Mutational analysis of a minibinder against a Streptomyces PRC-barrel protein

The starting design is a 91-residue minibinder with three helices, modelled against a PRC-barrel domain containing protein from Streptomyces.

Target sequence, possibly one domain of the protein: MAWAEGACVVDTRTGRVGRVTGRRGTRLRLRALNGGRLWECPQDAVRAATEWEQRNADVLDASWRFWRAAGM

Starting design: HIPTAAEIRKAKIQANANELREILEEAQEVYRELRENKELSEEERRRKRRRLRELPREHADVLKELKKYVPEAQKDVVQNFIDMLEEQLRA

The two are predicted to dock like this:
């Protein structure tokens, strides 16, 4: 049940994908992809992202970072 | 076997994500060459800069397709990305 910081997870209440940025008690602090907003989710409500969900999230985040840096 | 709607959606998401990865890899290579390769001719630099200007449109088009298939909770993230690229193309 311990989630590493940076782990890609799914909030099963909403289907939203996020990355673990911290923990407060039994709640995880999650960040939305592309540098998005933070929210909290009970640790019992998250599941690990599947391999394909992880790859999709990684592509979106890497692409976002690249194009922001390149265009700005 | 007739794939379910969920299986079709997953396949579409995966296909579009793979295409995004390919576009990103090309963009990264072009950008790296422009930044690091001191031996590029002016003609080669011009071709690479042109390609780098074309790639954001291609990326945005794939994101528009991807948006059709991602869960509702993720559509705003994809749209925000599309908006960022389209703002960049107007500049």
């Amino acid at each position: 049940m311990a989630w590493a910081e940076g782990a890609c997870v799914v909030d099963t209440r909403t289907g939203r994908v996020g990355r673990v940025t911290g923990r407060r008690g039994t709640r995880l602090r999650l960040r939305a992809l592309n540098g998005g907003r933070l929210w909290e989710c009970p640790q019992d409500a998250v599941r690990a992202a599947t391999e394909w969900e992880q790859r999709n999230a990684d592509v979106l985040d890497a692409s976002w970072r690249f194009w922001r840096a390149a265009g700005m | 076997h007739i794939p379910t709607a969920a299986e079709i959606r997953k396949a579409k998401i995966q296909a579009n994500a793979n295409e995004l990865r390919e576009i990103l890899e090309e963009a990264q290579e072009v950008y790296r060459e422009l930044r690091e390769n001191k031996e590029l001719s002016e003609e080669e630099r011009r071709r690479k800069r042109r390609r780098l200007r074309e790639l954001p449109r291609e990326h945005a088009d794939v994101l528009k397709e991807l948006k059709k298939y991602v869960p509702e909770a993720q559509k705003d993230v994809v749209q925000n990305f599309i908006d960022m690229l389209e703002e960049q193309l107007r500049a």

The binder's first helix lies along a helical stretch of the target from W52 to W67, and its second helix meets the target at S63 and W67. The third helix runs from the target's strand residues R16 and V17, past its loop residues L33 and N34, to its W64, W67, R68 and G71. All structures and binding effects described here are computed estimates and would need confirming by experiment. Each mutant is built from the current lead, the best design up to that point, and compared with it. Mutations always refer to the binder.

1. A17K + M84I comes out far behind the starting design in the prediction. In the binder, A17 of the first helix rests against target N56, and M84 of the third lies across target W64, W67 and R68. The mutant cannot be placed reliably on the target. A long, charged lysine may crowd the first site, or a branched isoleucine may fit the second less well than flexible methionine, but the two effects cannot be separated.

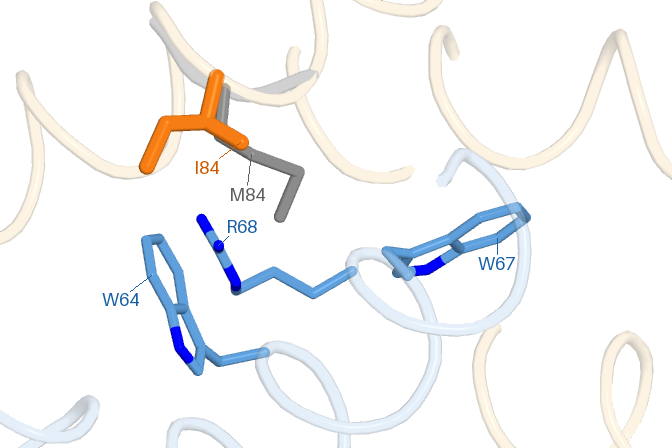
M84I beside target W64, W67 and R68, overlaid on the earlier design's pose, with the old side chain gray, the new one orange and target residues blue. These views use one predicted model apiece and draw its polar contacts as dashes; some don't hold up in repeat predictions, and the text doesn't count them.

2. I13A is expected to hurt binding severely. The first-helix isoleucine sits against target W52, and with alanine in its place no dependable binding arrangement emerges. The large indole ring probably needs more nonpolar surface than a methyl group can offer.

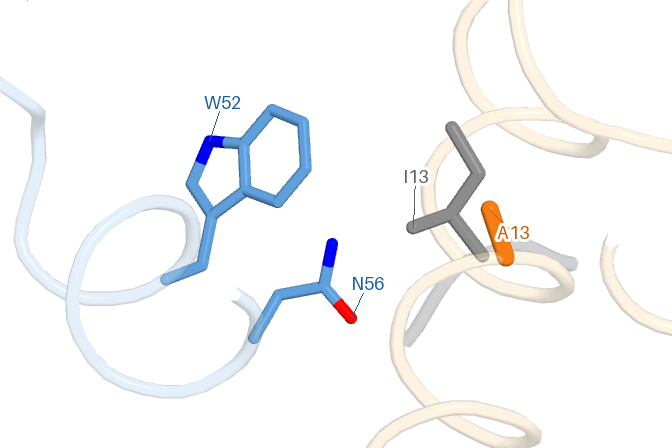
I13A near target W52 and N56, overlaid on the earlier design's pose.

3. L52F + D76A performs about as well as the current lead in silico and is not kept. Binder L52, in the second helix, only grazes target W67, whereas phenylalanine reaches target F66, W67 and A70. In the third helix, D76A removes a salt bridge to target R16, while binder V77 gains a backbone hydrogen bond to target N34. Gains and losses may cancel, or each may matter little.

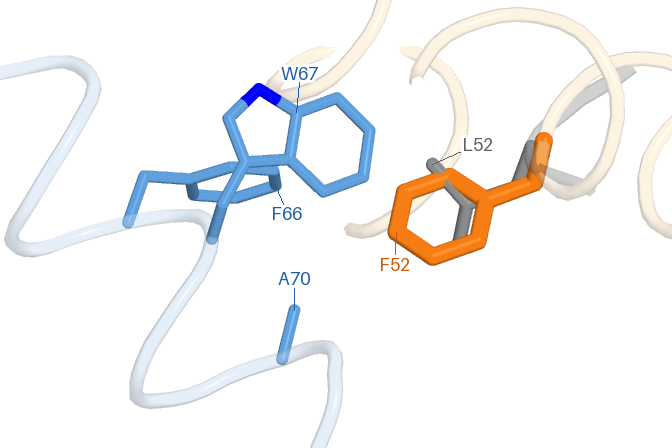
L52F with target F66, W67 and A70.

4. K10R comes out ahead in the prediction and becomes the current lead. Both lysine and arginine lie against target W52 from the first helix, so the contacts alone do not explain the gain. Arginine's flat, positively charged guanidinium group may stack more favorably on the indole ring.

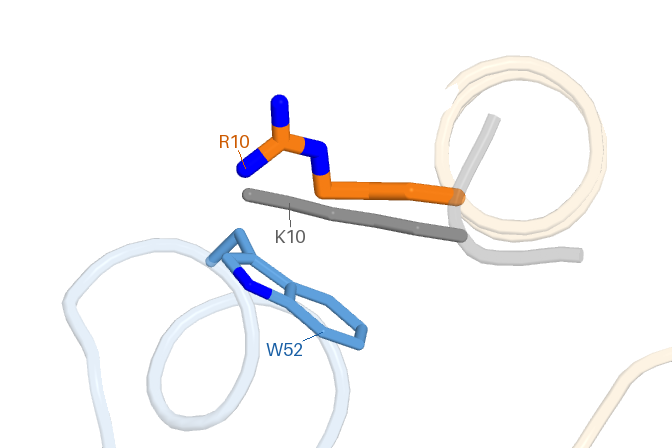
K10R with target W52.

5. Q88A underperforms by a wide margin in silico. Near the end of the third helix, the glutamine hydrogen-bonds to the backbone of target W67 and touches target G71, while alanine meets target M72 instead. Binder M84 loses target W67 and R68, and binder D76 loses its salt bridge. New contacts from binder Y31 to target A70 and binder P56 to target M72 evidently do not compensate. So short a side chain may let this end of the interface shift.

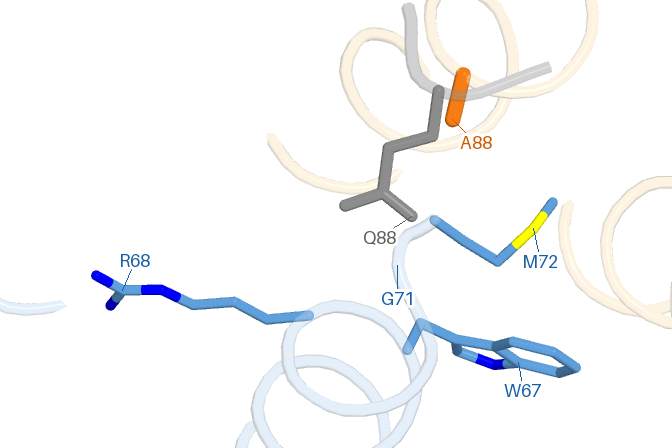
Q88A with target W67, R68, G71 and M72.

6. H59T is expected to help, and it joins K10R in the current lead. In the second helix, the histidine rests against target W67, and the threonine forms a hydrogen bond with that residue. A compact polar side chain may suit the space beside the tryptophan better than an imidazole ring.

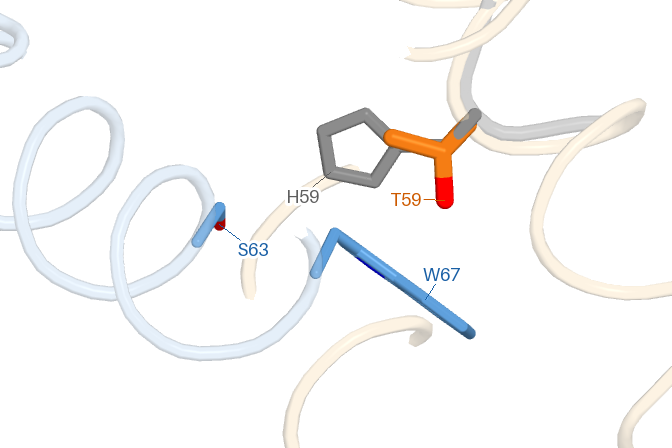
H59T with target S63 and W67.

7. Q88I comes out level with the current lead in the prediction and is set aside. The glutamine's hydrogen bond to the backbone of target W67 and its contact with target G71 give way to nonpolar packing against W67. Binder A73 gains a backbone hydrogen bond to target R16, and binder T59 loses its bond to target W67. Taken with Q88A, this suggests that side-chain bulk at position 88 matters more than the amide group.

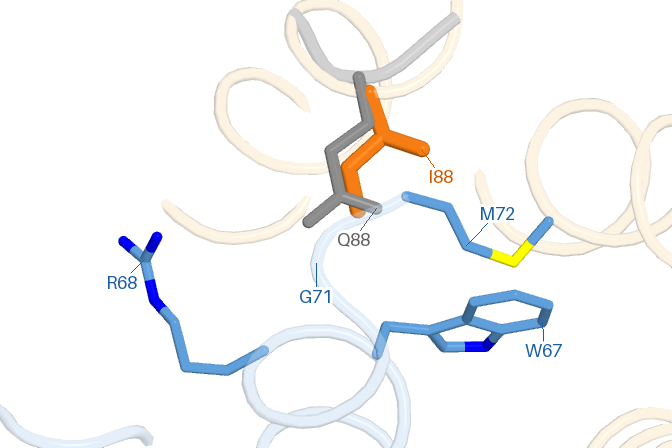
Q88I with target W67, R68, G71 and M72.

8. F81G falls far behind in the prediction. From the third helix, the phenylalanine fits among target L60, S63, W64 and W67, while glycine only brushes target N34. The hydrogen bond from binder T59 to target W67 also disappears. Removing the ring probably leaves a cavity at the center of the interface, and glycine may destabilize the helix as well.

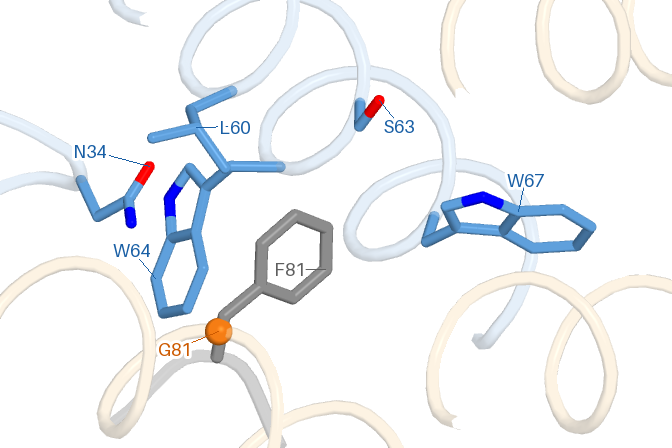
F81G with target N34, L60, S63, W64 and W67.

9. L85E is expected to hurt greatly. The leucine, one turn further along the third helix, lies against target W67, and the mutant has no reliable bound position. Glutamate would put a negative charge into a nonpolar contact, where the cost of shedding water is unlikely to be repaid.

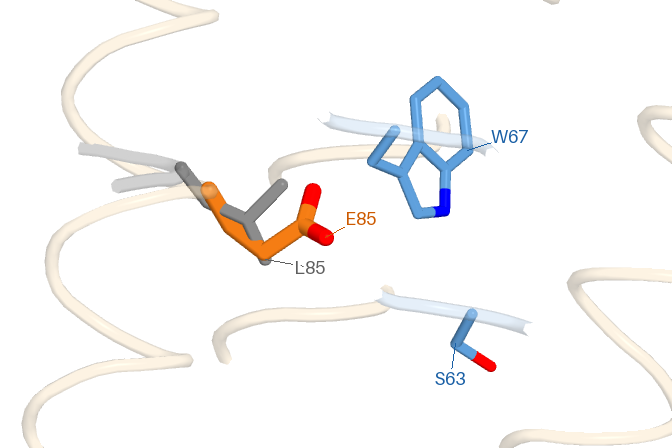
L85E near target S63 and W67, overlaid on the earlier design's pose.

10. A17I + R21A outperforms the current lead in silico, and both first-helix mutations are carried forward. Binder A17 makes only glancing contact with target N56 and V59, whereas isoleucine sits firmly against both. At binder position 21, alanine keeps the contact that arginine made with target V59, and binder L20 now reaches target L60. Closer nonpolar packing is a plausible explanation, although neither mutation can be credited alone.

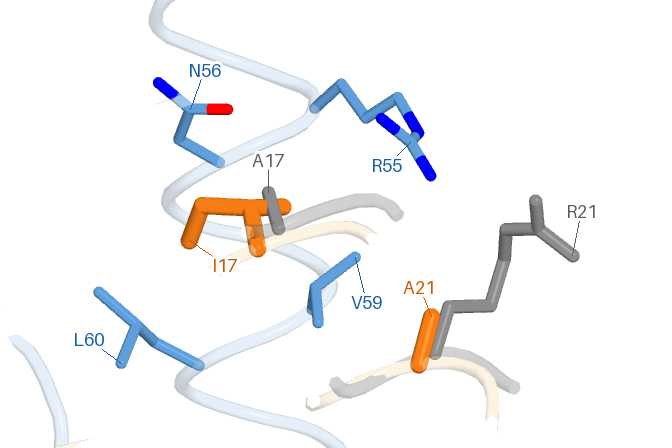
A17I + R21A with target R55, N56, V59 and L60.

11. P56D + L89K comes out behind in the prediction. In the second helix, aspartate touches target W67 as proline did, and neither residue at third-helix position 89 holds a lasting contact with the target. Binder L20 loses target V59, L60 and S63, while binder Y31 gains target A70 and binder Q88 hydrogen-bonds to the backbone of target R68. A charge beside the tryptophan may be unfavorable, but the lysine could also be responsible.

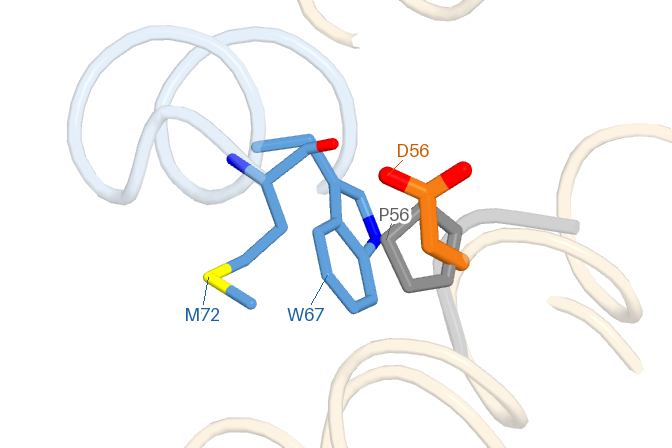
P56D with target W67 and M72.

12. Y31V is expected neither to help nor to hurt, and the current lead stands. Tyrosine and valine both contact target F66 from the first helix. A smaller nonpolar side chain appears sufficient at this edge of the interface.

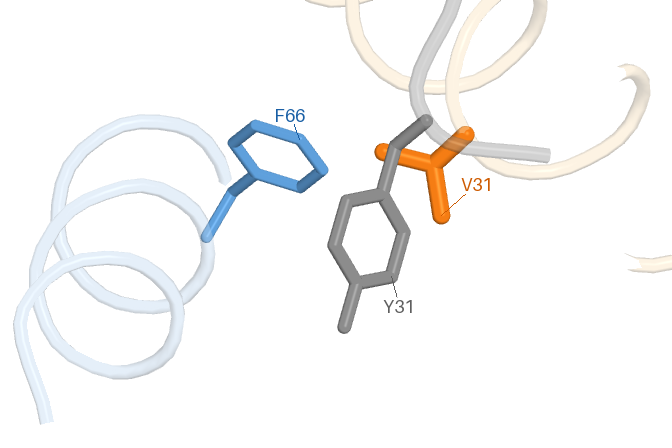
Y31V with target F66.

13. Q74P underperforms in silico. Early in the third helix, the glutamine lies against target V17, and proline keeps no consistent contact with the target. Binder L20 also loses target V59 and L60. The decline may reflect the missing strand contact or the constraint that proline places on the backbone.

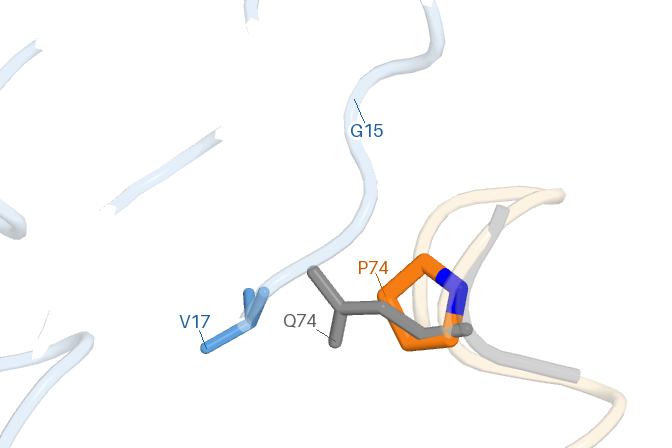
Q74P with target G15 and V17.

14. L20F + L24I comes out well behind in the prediction, a large loss. In the first helix, F20 meets the same target residues as L20, namely V59, L60 and S63. Binder L24 covers target A62, S63 and F66, whereas isoleucine keeps only S63 of these and adds target W67. Binder N18 loses a hydrogen bond to target R55, and binder A21 parts from target V59. Extra bulk or altered branching may disturb the fit between the helices, though either mutation could be the cause.

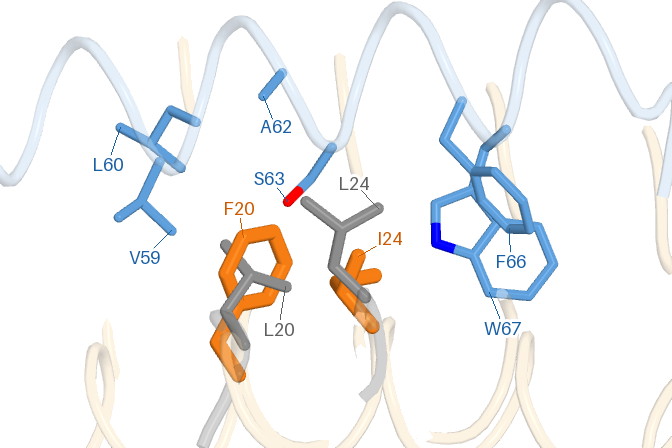
L20F + L24I with target V59, L60, A62, S63, F66 and W67.

15. R10E + Q88L is expected to hurt. Glutamate gives up the arginine's contact with target W52, and leucine only skims target W67 and G71, where glutamine rested against G71. Binder L20 again loses target V59, L60 and S63. The result fits a preference for positive charge beside target W52, but the leucine's contribution is unknown.

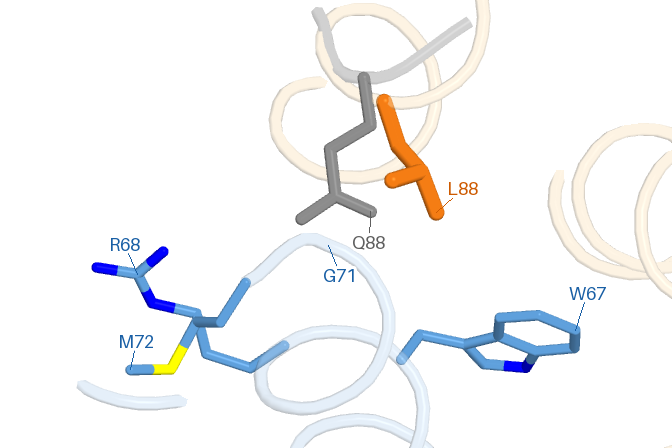
Q88L with target W67, R68, G71 and M72.

16. Q28E leaves the prediction essentially unchanged and is not adopted. Glutamate contacts target F66 from the first helix just as glutamine does. The contact probably involves the methylene groups that the two residues share.

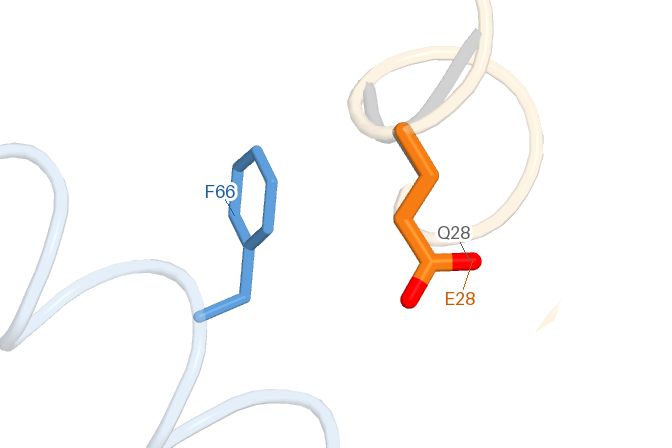
Q28E with target F66.

17. Q28K roughly matches the current lead in silico and is not retained. Lysine also keeps the contact with target F66. Since neutral, negative and positive side chains fare alike, their tips probably face solvent.

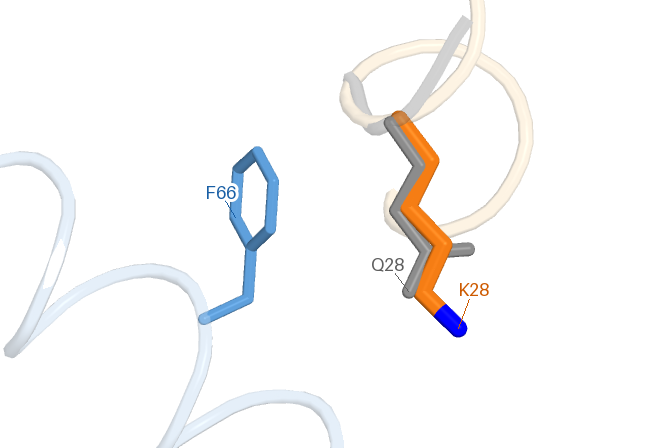
Q28K with target F66.

18. A73S comes out about even in the prediction, so the current lead remains. At the start of the third helix, alanine touches target G15 and R16, while serine touches G15 and hydrogen-bonds to its backbone. Binder L20 loses target V59, L60 and S63 here too, without a net penalty, so that loss alone is a doubtful explanation for the earlier declines.

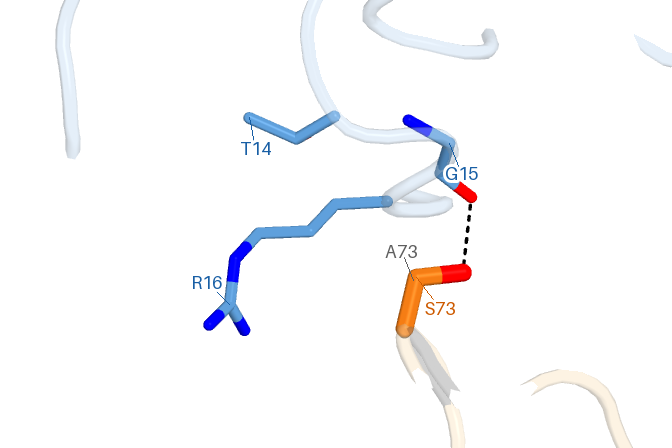
A73S with target T14, G15 and R16.

The best design overall is K10R + A17I + R21A + H59T. It comes out far ahead of the starting design in the prediction, and its interface is modelled with confidence. The hydrogen bond from binder T59 to target W67 is absent from this final model, so the reason for that mutation's benefit remains uncertain.

Final design: HIPTAAEIRRAKIQANINELAEILEEAQEVYRELRENKELSEEERRRKRRRLRELPRETADVLKELKKYVPEAQKDVVQNFIDMLEEQLRA

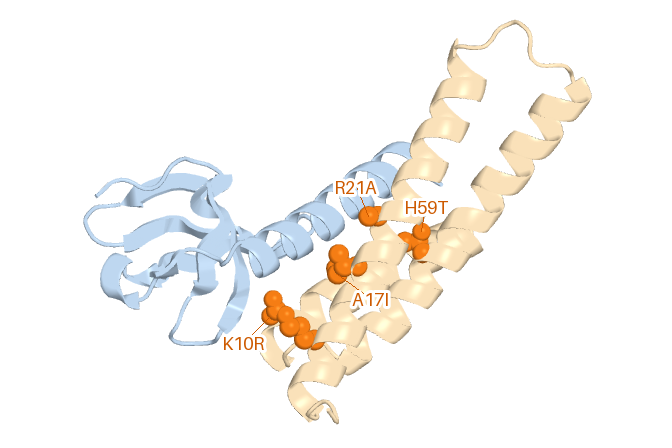
The final complex, with the target pale blue, the binder pale orange and side chains that differ from the start as orange spheres.

For this target, the predictions favor close, largely nonpolar coverage of the helical stretch from W52 to R68. Around target W64 and W67, they favor a large aromatic residue at binder position 81, leucine at 85, a compact polar threonine at 59 and a side chain with some bulk, such as glutamine or isoleucine, at 88. Target W52 is best served by isoleucine at binder position 13 and arginine at 10. Beside target N56 and V59, isoleucine at binder position 17 is favored in combination with alanine at 21. Binder L20, L24, P56 and M84 are reasonable to retain, although each was replaced only as part of a pair.

The predictions argue against stripping back the side chains at binder positions 13, 81 or 88, against a negative charge at 85 and against proline at 74. Acidic residues at binder positions 10 and 56 and lysine at 17 are also suspect, on weaker evidence. There is more freedom at the margins, where binder position 28 accepts either charge, 31 accepts a smaller nonpolar residue and 73 accepts alanine or serine.